# Nanobody substitutions against a Weissella restriction endonuclease subunit S

Target, Weissella restriction endonuclease subunit S (possibly one domain of it): MQLGDLMTFKSGEVVTRLAQRSPLKTASGDFRLYDMSVFASESGEAGRNDEPRYLDMADGLVPMPADSVVLAIVGGRMTLSKGVDSDRKPYILDSNFSWIQTDETRLDAGYLVYWFNESADAKRLIHAAVTGTTMPKLSLKSITEFEINLPPIKVQQKIGRLYQLMRQRRQLIQRREQLFTELTLASLADATHKEKK

Starting nanobody, with residues numbered sequentially along the chain: QVKLEESGGGLVQAGRSLRLSCAASEHTESVSRLGWFRQAPGKERESVAVILVETDRTSYADSVKGRFTISRDNAKKTLYLQMNSLKPEDTAVYYCAARLSIFTEWGSWGQGTQVTVSS

In silico complex, binder last:
């Protein structure tokens, strides 16, 4: 069974073409440009802290649907996305990303994210799809042709939920470690000042 | 929480049609997906049809494709399942459910409505 038969999907446009439709802005806008920093935030992965970029509404600009899977072609990873940022602005995807909505009678979105990111089968398929290219770049077409064997939908839902909980737990641990580091360094700085009379 | 209530079940001859309704009986929340499920005696509950609220994109289990249609009426906040060309194997308790987001499990299950298809 091929993934493409289990999903509806669309790639974003090249960012220069998006900019021709609506100039990129840094302060605010109707839509937020989905970039690797947004992907890292949603997936709980390490990422760059790029400045947010926005676009105002214009003909031909269509945000991704809410509650979608996002595929990052570079790096070959997926995440669940609410489809809006913290200010409830919808996302516009560029060509590095695609949105996916699964046929939920057969394929759970959380299970798809788990399978694609973590399974040995997906890793082998990704490696095969990028072999022999000048730049190791996965295509959406290649991904839609991946063969997948599905457990029953109830099993998929449990696996997908556990994977999301694992990701959420990892994010909380990382936040706790960051806060502990910040507090410790502040305490050390205070001790240095107290030693200097 | 949203409460969902199914109606429209009954006894019907094979080859005939039924229409199930699912109405919200309490305060309605914004949900991402709505769906119909069924459970036959001695079997696991299975997905029958799902509709994505934002886009109205639908999906169906293979066993019901071409025979069943999921739809909704936004004004009445009602979900429907049109079941045509019914078969004895469609006999089950039918449930509607809502999913608030792809980050949550299916929930707000109704009590179910029995559909019995006689040959």
């Amino acid at each position: 069974m091929q993934l493409g038969d289990l999903m509806t999907f669309k790639s974003g446009e090249v960012v220069t073409r998006l900019a021709q439709r609506s100039p990129l802005k840094t302060a605010s806008g109707d839509f937020r440009l989905y970039d690797m920093s947004v992907f890292a935030s949603e997936s709980g992965e390490a990422g760059r802290n790029d400045e947010p970029r926005y676009l105002d509404m214009a003909d031909g600009l269509v945000p991704m649907p809410a509650d979608s899977v996002v595929l990052a072609i570079v790096g070959g990873r997926m995440t669940l996305s609410k489809g809006v940022d913290s200010d409830r602005k919808p996302y516009i995807l560029d060509s590095n990303f695609s949105w996916i909505q699964t046929d939920e009678t057969r394929l759970d979105a959380g299970y798809l994210v788990y399978w694609f990111n973590e399974s040995a089968d997906a890793k082998r398929l990704i490696h095969a799809a990028v072999t022999g290219t000048t730049m190791p770049k996965l295509s959406l077409k290649s991904i839609t042709e991946f063969e997948i064997n599905l457990p029953p939908i109830k099993v998929q839902q449990k696996i997908g939920r556990l994977y999301q909980l694992m990701r959420q737990r990892r994010q909380l641990i990382q936040r706790r470690e960051q806060l502990f580091t910040e507090l410790t360094l502040a305490s050390l700085a205070d001790a240095t000042h107290k030693e200097k009379k | 929480q949203v409460k969902l209530e199914e109606s429209g079940g009954g006894l019907v001859q094979a080859g005939r049609s039924l229409r199930l309704s699912c109405a919200a009986s309490e305060h309605t929340e914004s949900v991402s997906r709505l769906g119909w499920f069924r459970q036959a005696p001695g079997k696991e509950r299975e997905s029958v049809a799902v509709i994505l609220v934002e886009t109205d994109r639908t999906s169906y289990a293979d066993s019901v494709k071409g025979r069943f249609t999921i739809s909704r009426d936004n004004a009445k906040k009602t979900l429907y399942l049109q079941m045509n060309s019914l078969k004895p194997e469609d006999t089950a308790v039918y449930y509607c459910a809502a999913r608030l987001s792809i980050f949550t499990e299916w929930g707000s299950w109704g009590q179910g409505t029995q559909v019995t298809v006689s040959s």

All structures and outcomes below are computational predictions, untested by experiment.

## Contacts across the three CDRs

The first mutant combined S32N in CDR1 with F103R in CDR3. Ser32 had hydrogen-bonded to the target's Asp67, while Phe103 had rested against its Leu80, Ser81 and Lys82 and made a backbone hydrogen bond to its Arg161. The pair was predicted to be severely harmful, and the starting design remained the template. No reliable binding pose emerged. Replacing an aromatic ring with a positive charge beside a leucine and a lysine was a plausible cause, although S32N could have contributed.

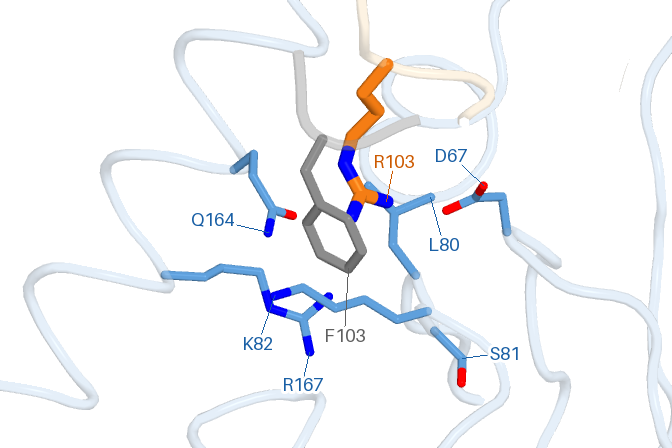
F103R near the target's Asp67, Leu80, Ser81 and Lys82, with the old side chain gray, the new one orange and target residues blue. These views use one predicted model apiece and draw its polar contacts as dashes; the description keeps to bonds found in a majority of the models.

E54S and S59T in CDR2 came with E105Y in CDR3. Glu54 had contacted the target's Pro65 and hydrogen-bonded to its Ala66 backbone, Ser59 had hydrogen-bonded to its Asp103, and Glu105 had grazed its Arg161. This mutant underperformed in silico and was dropped. Tyr105 reached the target's Gln157, Lys158 and Arg161, but Ser54 only brushed Ala66, and Thr59 touched Asp103 without bonding to it. The lost hydrogen bonds may have outweighed the added contact.

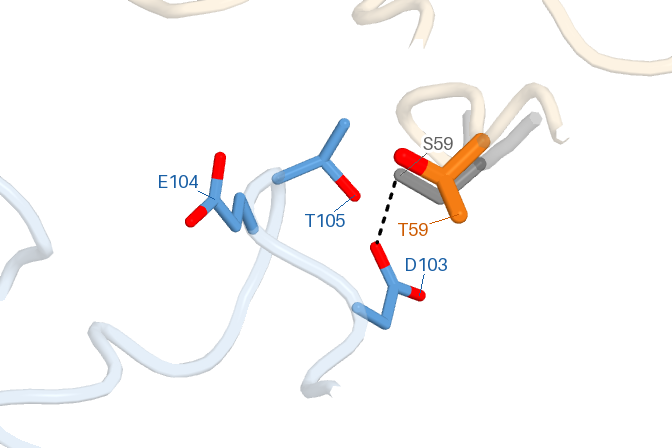
S59T beside the target's Asp103, Glu104 and Thr105.

L100P replaced a CDR3 leucine that lightly touched the target's Asp67. It was predicted to be harmless but no help, so the template was unchanged. Proline kept the same faint contact, suggesting that the loop could accept a stiffer backbone here and drew little from the leucine side chain.

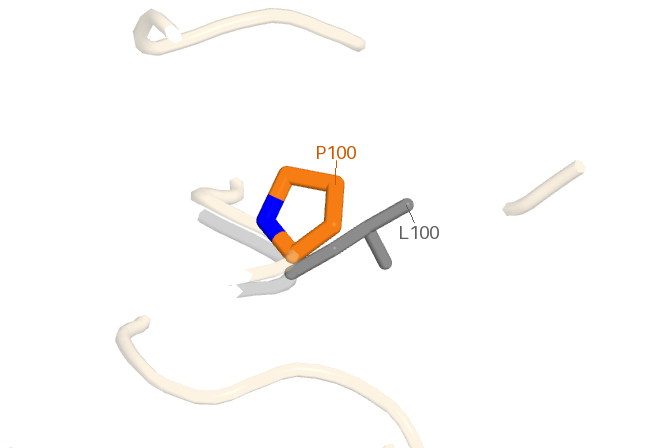
L100P, with no target residue close enough to be drawn.

## CDR2 and the end of CDR3

T55G removed a CDR2 side chain at the fringe of the target's Pro65 and Gln101. The modelled interface deteriorated, and threonine was retained. Gly55 had no consistent contact, although the binder's Ile102 gained a backbone hydrogen bond to the target's Asp67. The loss of such light contacts hardly explained the result; glycine may also have made the loop too flexible.

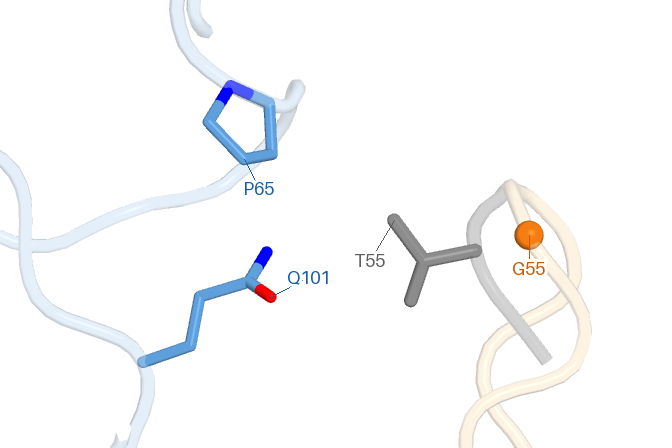
T55G near the target's Pro65 and Gln101.

E105S shortened and neutralized the CDR3 glutamate that skimmed the target's Arg161. The mutant was essentially level with the template by the score and was not adopted. Serine lost the contact, so the glutamate had probably contributed little despite the opposite charge nearby.

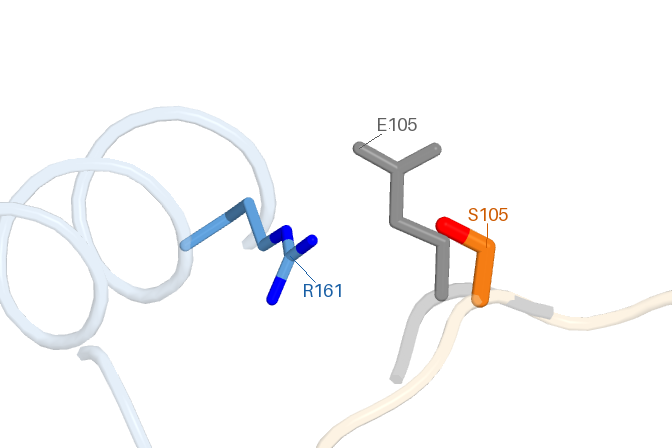
E105S near the target's Arg161.

The next mutant paired V53T with E105D. Val53 in CDR2 had no lasting contact with the target, and Glu105 had only its marginal one with the target's Arg161. Together the substitutions were predicted to be helpful, and this mutant became the template. Thr53 still made no regular contact, and Asp105 only grazed Arg161. The contacts therefore did not explain the gain, and neither substitution could be credited alone.

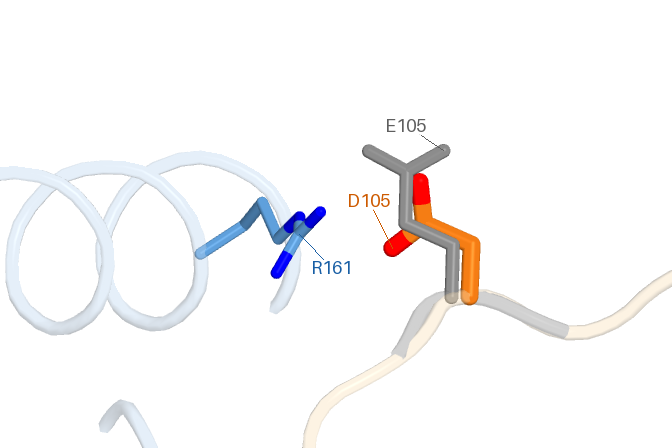
E105D near the target's Arg161.

## CDR1 and CDR2

T28I and E29D changed two CDR1 residues that had no regular target contact. They came with E54G, at the glutamate that lay against the target's Pro65 and Ala66 and bonded to the Ala66 backbone. In silico performance was about the same, and the template stayed.

None of the new residues engaged the target. The binder's Ser32 and Thr55 gained contacts with the target's Asp67 and Pro65, respectively, while its Tyr60 lost a backbone bond to the target's Thr105 and its Ile102 left the target's Ala109. These gains and losses may have cancelled.

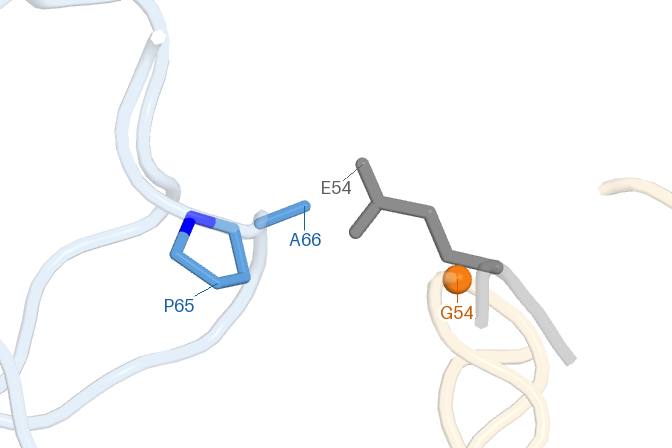
E54G beside the target's Pro65 and Ala66.

L52Y put a larger, aromatic side chain in CDR2, where leucine had just reached the target's Gln101. The mutant was inferior by the score and was set aside. Tyr52 hydrogen-bonded to the backbone of the target's Thr102 and leaned on its Glu104, and the binder's Ser32 gained contact with the target's Asp67. These additions did not account for the decline. The ring may have fitted poorly among the binder side chains then around it.

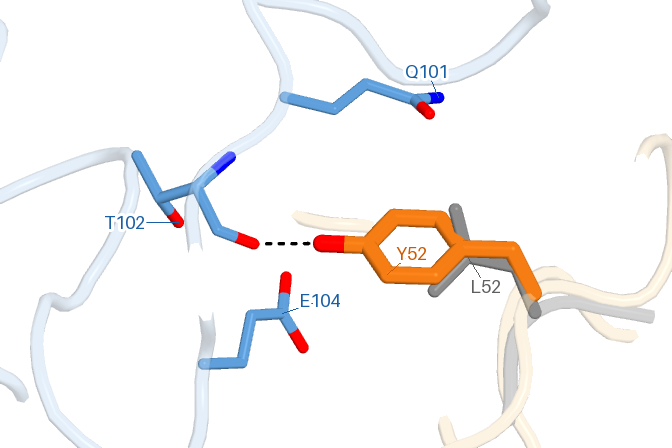
L52Y beside the target's Gln101, Thr102 and Glu104.

E54S was then tried alone, again replacing the glutamate that met the target's Pro65 and Ala66. It was predicted to stabilize the complex and was carried forward. Serine preserved both contacts and the Ala66 backbone bond, and added a hydrogen bond to the target's Gln101. The neighbouring Thr55 also engaged Pro65 and bonded to Gln101. Elsewhere, the binder's Ser32 gained contact with the target's Asp67, and its Ser47 lost contact with the target's Thr105.

A short hydroxyl side chain probably let CDR2 settle closer. Serine had not made these bonds alongside S59T and E105Y on the starting design, so its benefit appeared to depend on context.

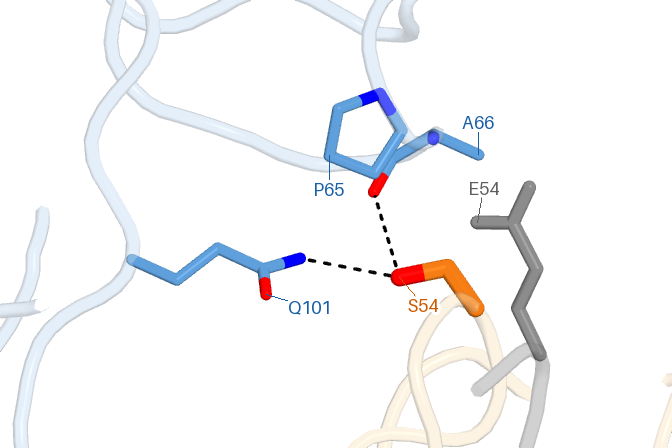
E54S beside the target's Pro65, Ala66 and Gln101.

## CDR3 and its surroundings

I102Y and F103Q changed adjacent hydrophobic residues in CDR3. Ile102 had nestled among the target's Asp67, Ser68, Leu80 and Ala109, with a backbone hydrogen bond to Asp67, and Phe103 had covered the target's Leu80, Ser81 and Lys82. The mutant underperformed drastically in silico and was discarded. It could not be placed on the target with confidence. Enlarging one residue while making the other polar probably disrupted their shared packing around Leu80.

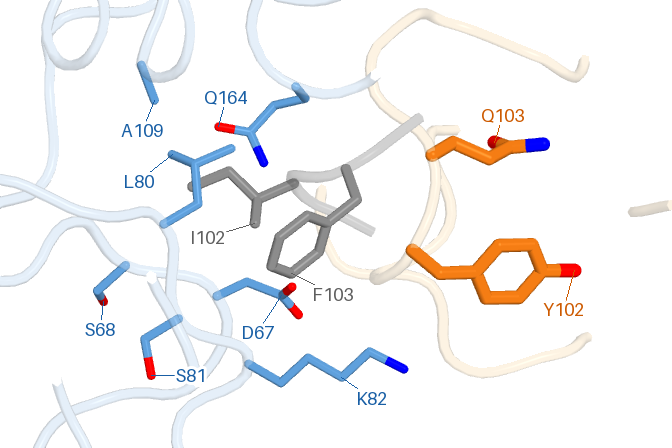
I102Y and F103Q laid onto the earlier design's pose, near the target's Asp67, Ser68, Leu80, Ser81, Lys82 and Ala109.

S54G, L100E and D105E came together. Ser54 had bonded to the target's Ala66 and Gln101, Leu100 had no persistent contact, and Asp105 formed a salt bridge with the target's Arg161 in this template. The combination was predicted to destabilize the complex and was not kept. Gly54 lost its contacts, Glu105 merely brushed Arg161, and Glu100 brought a like charge to the edge of the target's Asp67. Any of the three could have contributed.

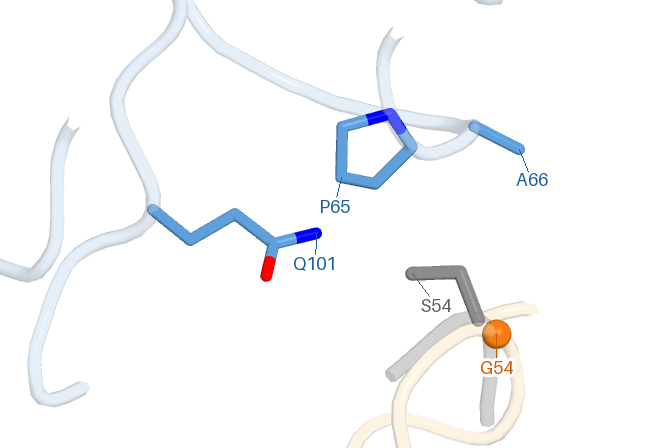
S54G near the target's Pro65, Ala66 and Gln101.

I102L moved a branch point in the CDR3 side chain that sat among the target's Asp67, Ser68, Leu80 and Ala109. This conservative substitution was predicted to be harmful, and isoleucine stayed. Leucine touched the same residues, but the backbone bond to Asp67 disappeared, as did the contact between the binder's Ser54 and the target's Pro65. Side-chain shape, beyond hydrophobicity alone, seemed to matter for seating the loop.

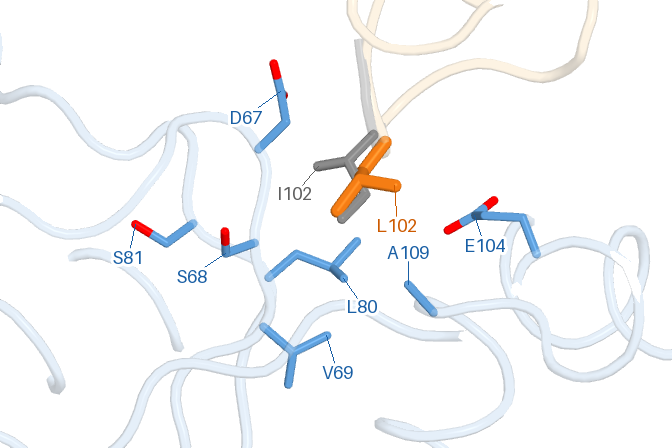
I102L among the target's Asp67, Ser68, Leu80 and Ala109.

R99K exchanged the CDR3 arginine that formed salt bridges with the target's Glu104 and Asp108. The modelled interface neither improved nor deteriorated appreciably, and arginine was retained. Lysine kept both bridges, suggesting that either positive side chain could serve this acidic patch. The binder's Val50 gained packing against Glu104 while its Arg33 lost it, and its Ser32 lost a hydrogen bond to the target's Asp67.

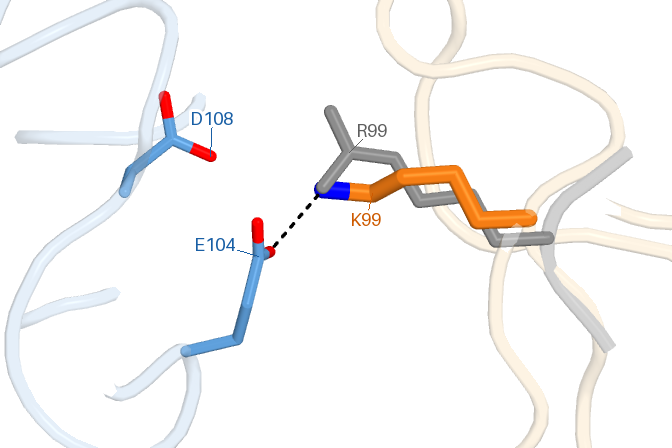
R99K with the target's Glu104 and Asp108.

## The surface around the target's Gln101 and Asp67

L52H in CDR2 was combined with S101K in CDR3. Leu52 had lain against the target's Gln101, and Ser101 had made glancing contact with its Asp67. The mutant was far inferior by the score, leaving the template in place. No dependable pose was found, so the cause remained uncertain. Histidine may have suited its surroundings poorly, or the long lysine may have crowded CDR3 despite its attraction to aspartate.

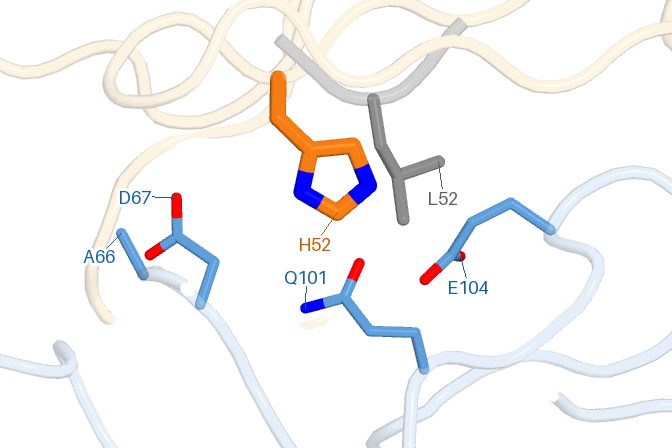
L52H near the target's Ala66, Asp67, Gln101 and Glu104.

Another mutant carried V31L, L52Y and R57I. Val31 in CDR1 had no sustained target contact, Leu52 touched the target's Gln101, and Arg57 in CDR2 lay against and hydrogen-bonded to its Thr8. The modelled interface improved, and all three substitutions entered the template.

Leu31 made no regular contact. Tyr52 lay along the target's Gln101 and Glu104 and hydrogen-bonded to its Thr102 and Glu104, while Ile57 covered the strand residues Thr8, Trp99 and Gln101. The binder's Val50 and Thr55 gained packing, though its Ser32 and Arg33 lost hydrogen bonds to the target's Asp67, and its Phe103 left the target's Ser81. Since L52Y alone had underperformed, the ring may have needed the more compact neighbours Ser54 or Ile57. No single substitution could claim the gain.

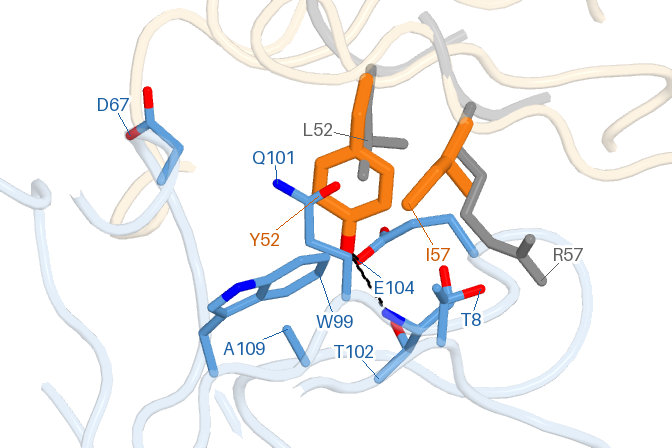
L52Y and R57I near the target's Thr8, Trp99, Gln101, Thr102 and Glu104.

I102Y was tried alone, at the isoleucine that now contacted the target's Asp67, Ser68 and Leu80. It was predicted to be harmful and was not adopted. Tyr102 kept the Asp67 backbone bond and the Leu80 contact, left Ser68, reached the target's Ala109 and Gly110, and bonded to its Asp108 and Arg161. The binder's Ser32, Arg33 and Ser59 also gained polar contacts. However, its Tyr52 lost a bond to the target's Thr102, and its Ser54 lost hold of the target's Ala66. The bulkier ring may have shifted the binder at the expense of CDR2.

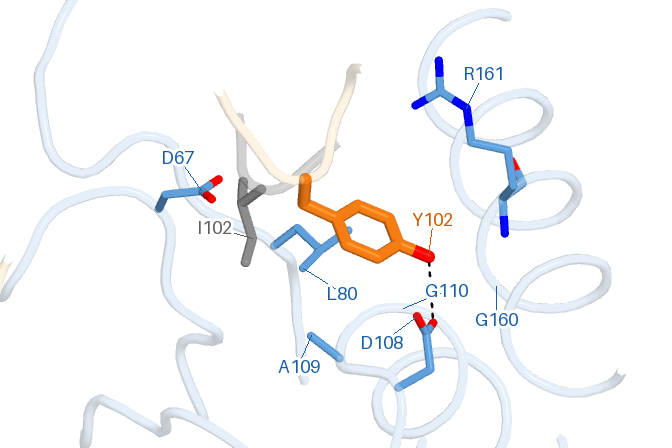
I102Y near the target's Asp67, Leu80, Asp108, Ala109 and Arg161.

## The complex as a whole

The best design carried V31L, L52Y, V53T, E54S, R57I and E105D. It was far superior to the start by the score, with a confidently predicted interface.

Final nanobody: QVKLEESGGGLVQAGRSLRLSCAASEHTESLSRLGWFRQAPGKERESVAVIYTSTDITSYADSVKGRFTISRDNAKKTLYLQMNSLKPEDTAVYYCAARLSIFTDWGSWGQGTQVTVSS

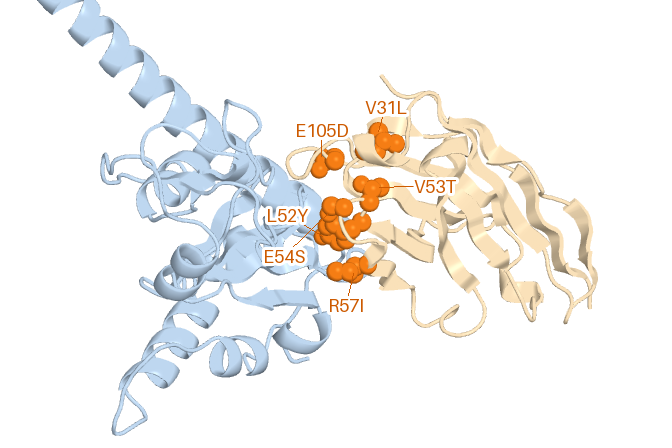
The whole final complex, with the target pale blue, the binder pale orange and side chains that differ from the start shown as orange spheres.

## What this target wants from a binder

The predictions favored hydrophobic CDR3 residues over the target's Leu80, with isoleucine at binder position 102 and phenylalanine at 103. A positive side chain at 99, either arginine or lysine, matched the target's Glu104 and Asp108, and the binder's Arg33 also paired with Glu104. Framework residues Glu44 and Asp62 formed salt bridges with the target's Lys154 and Arg106, respectively, though their importance was not probed.

In CDR2, the models favored small hydroxyl side chains, Ser54 and Thr55, facing the target's Pro65, Ala66 and Gln101. Tyr52 was favored only in combination, in a design that also placed the nonpolar Ile57 over the target's Thr8 and Trp99. Binder positions 100 and 105 tolerated proline and serine, respectively, and Asp105 was carried forward together with Thr53.

The predictions argued against leucine or tyrosine at 102 and glycine at 55. The largest losses came from mutants that included a polar or charged replacement for Phe103, or that paired His52 with Lys101. Extra contacts alone were a poor guide: the favored designs kept both CDR2 and CDR3 seated against the target.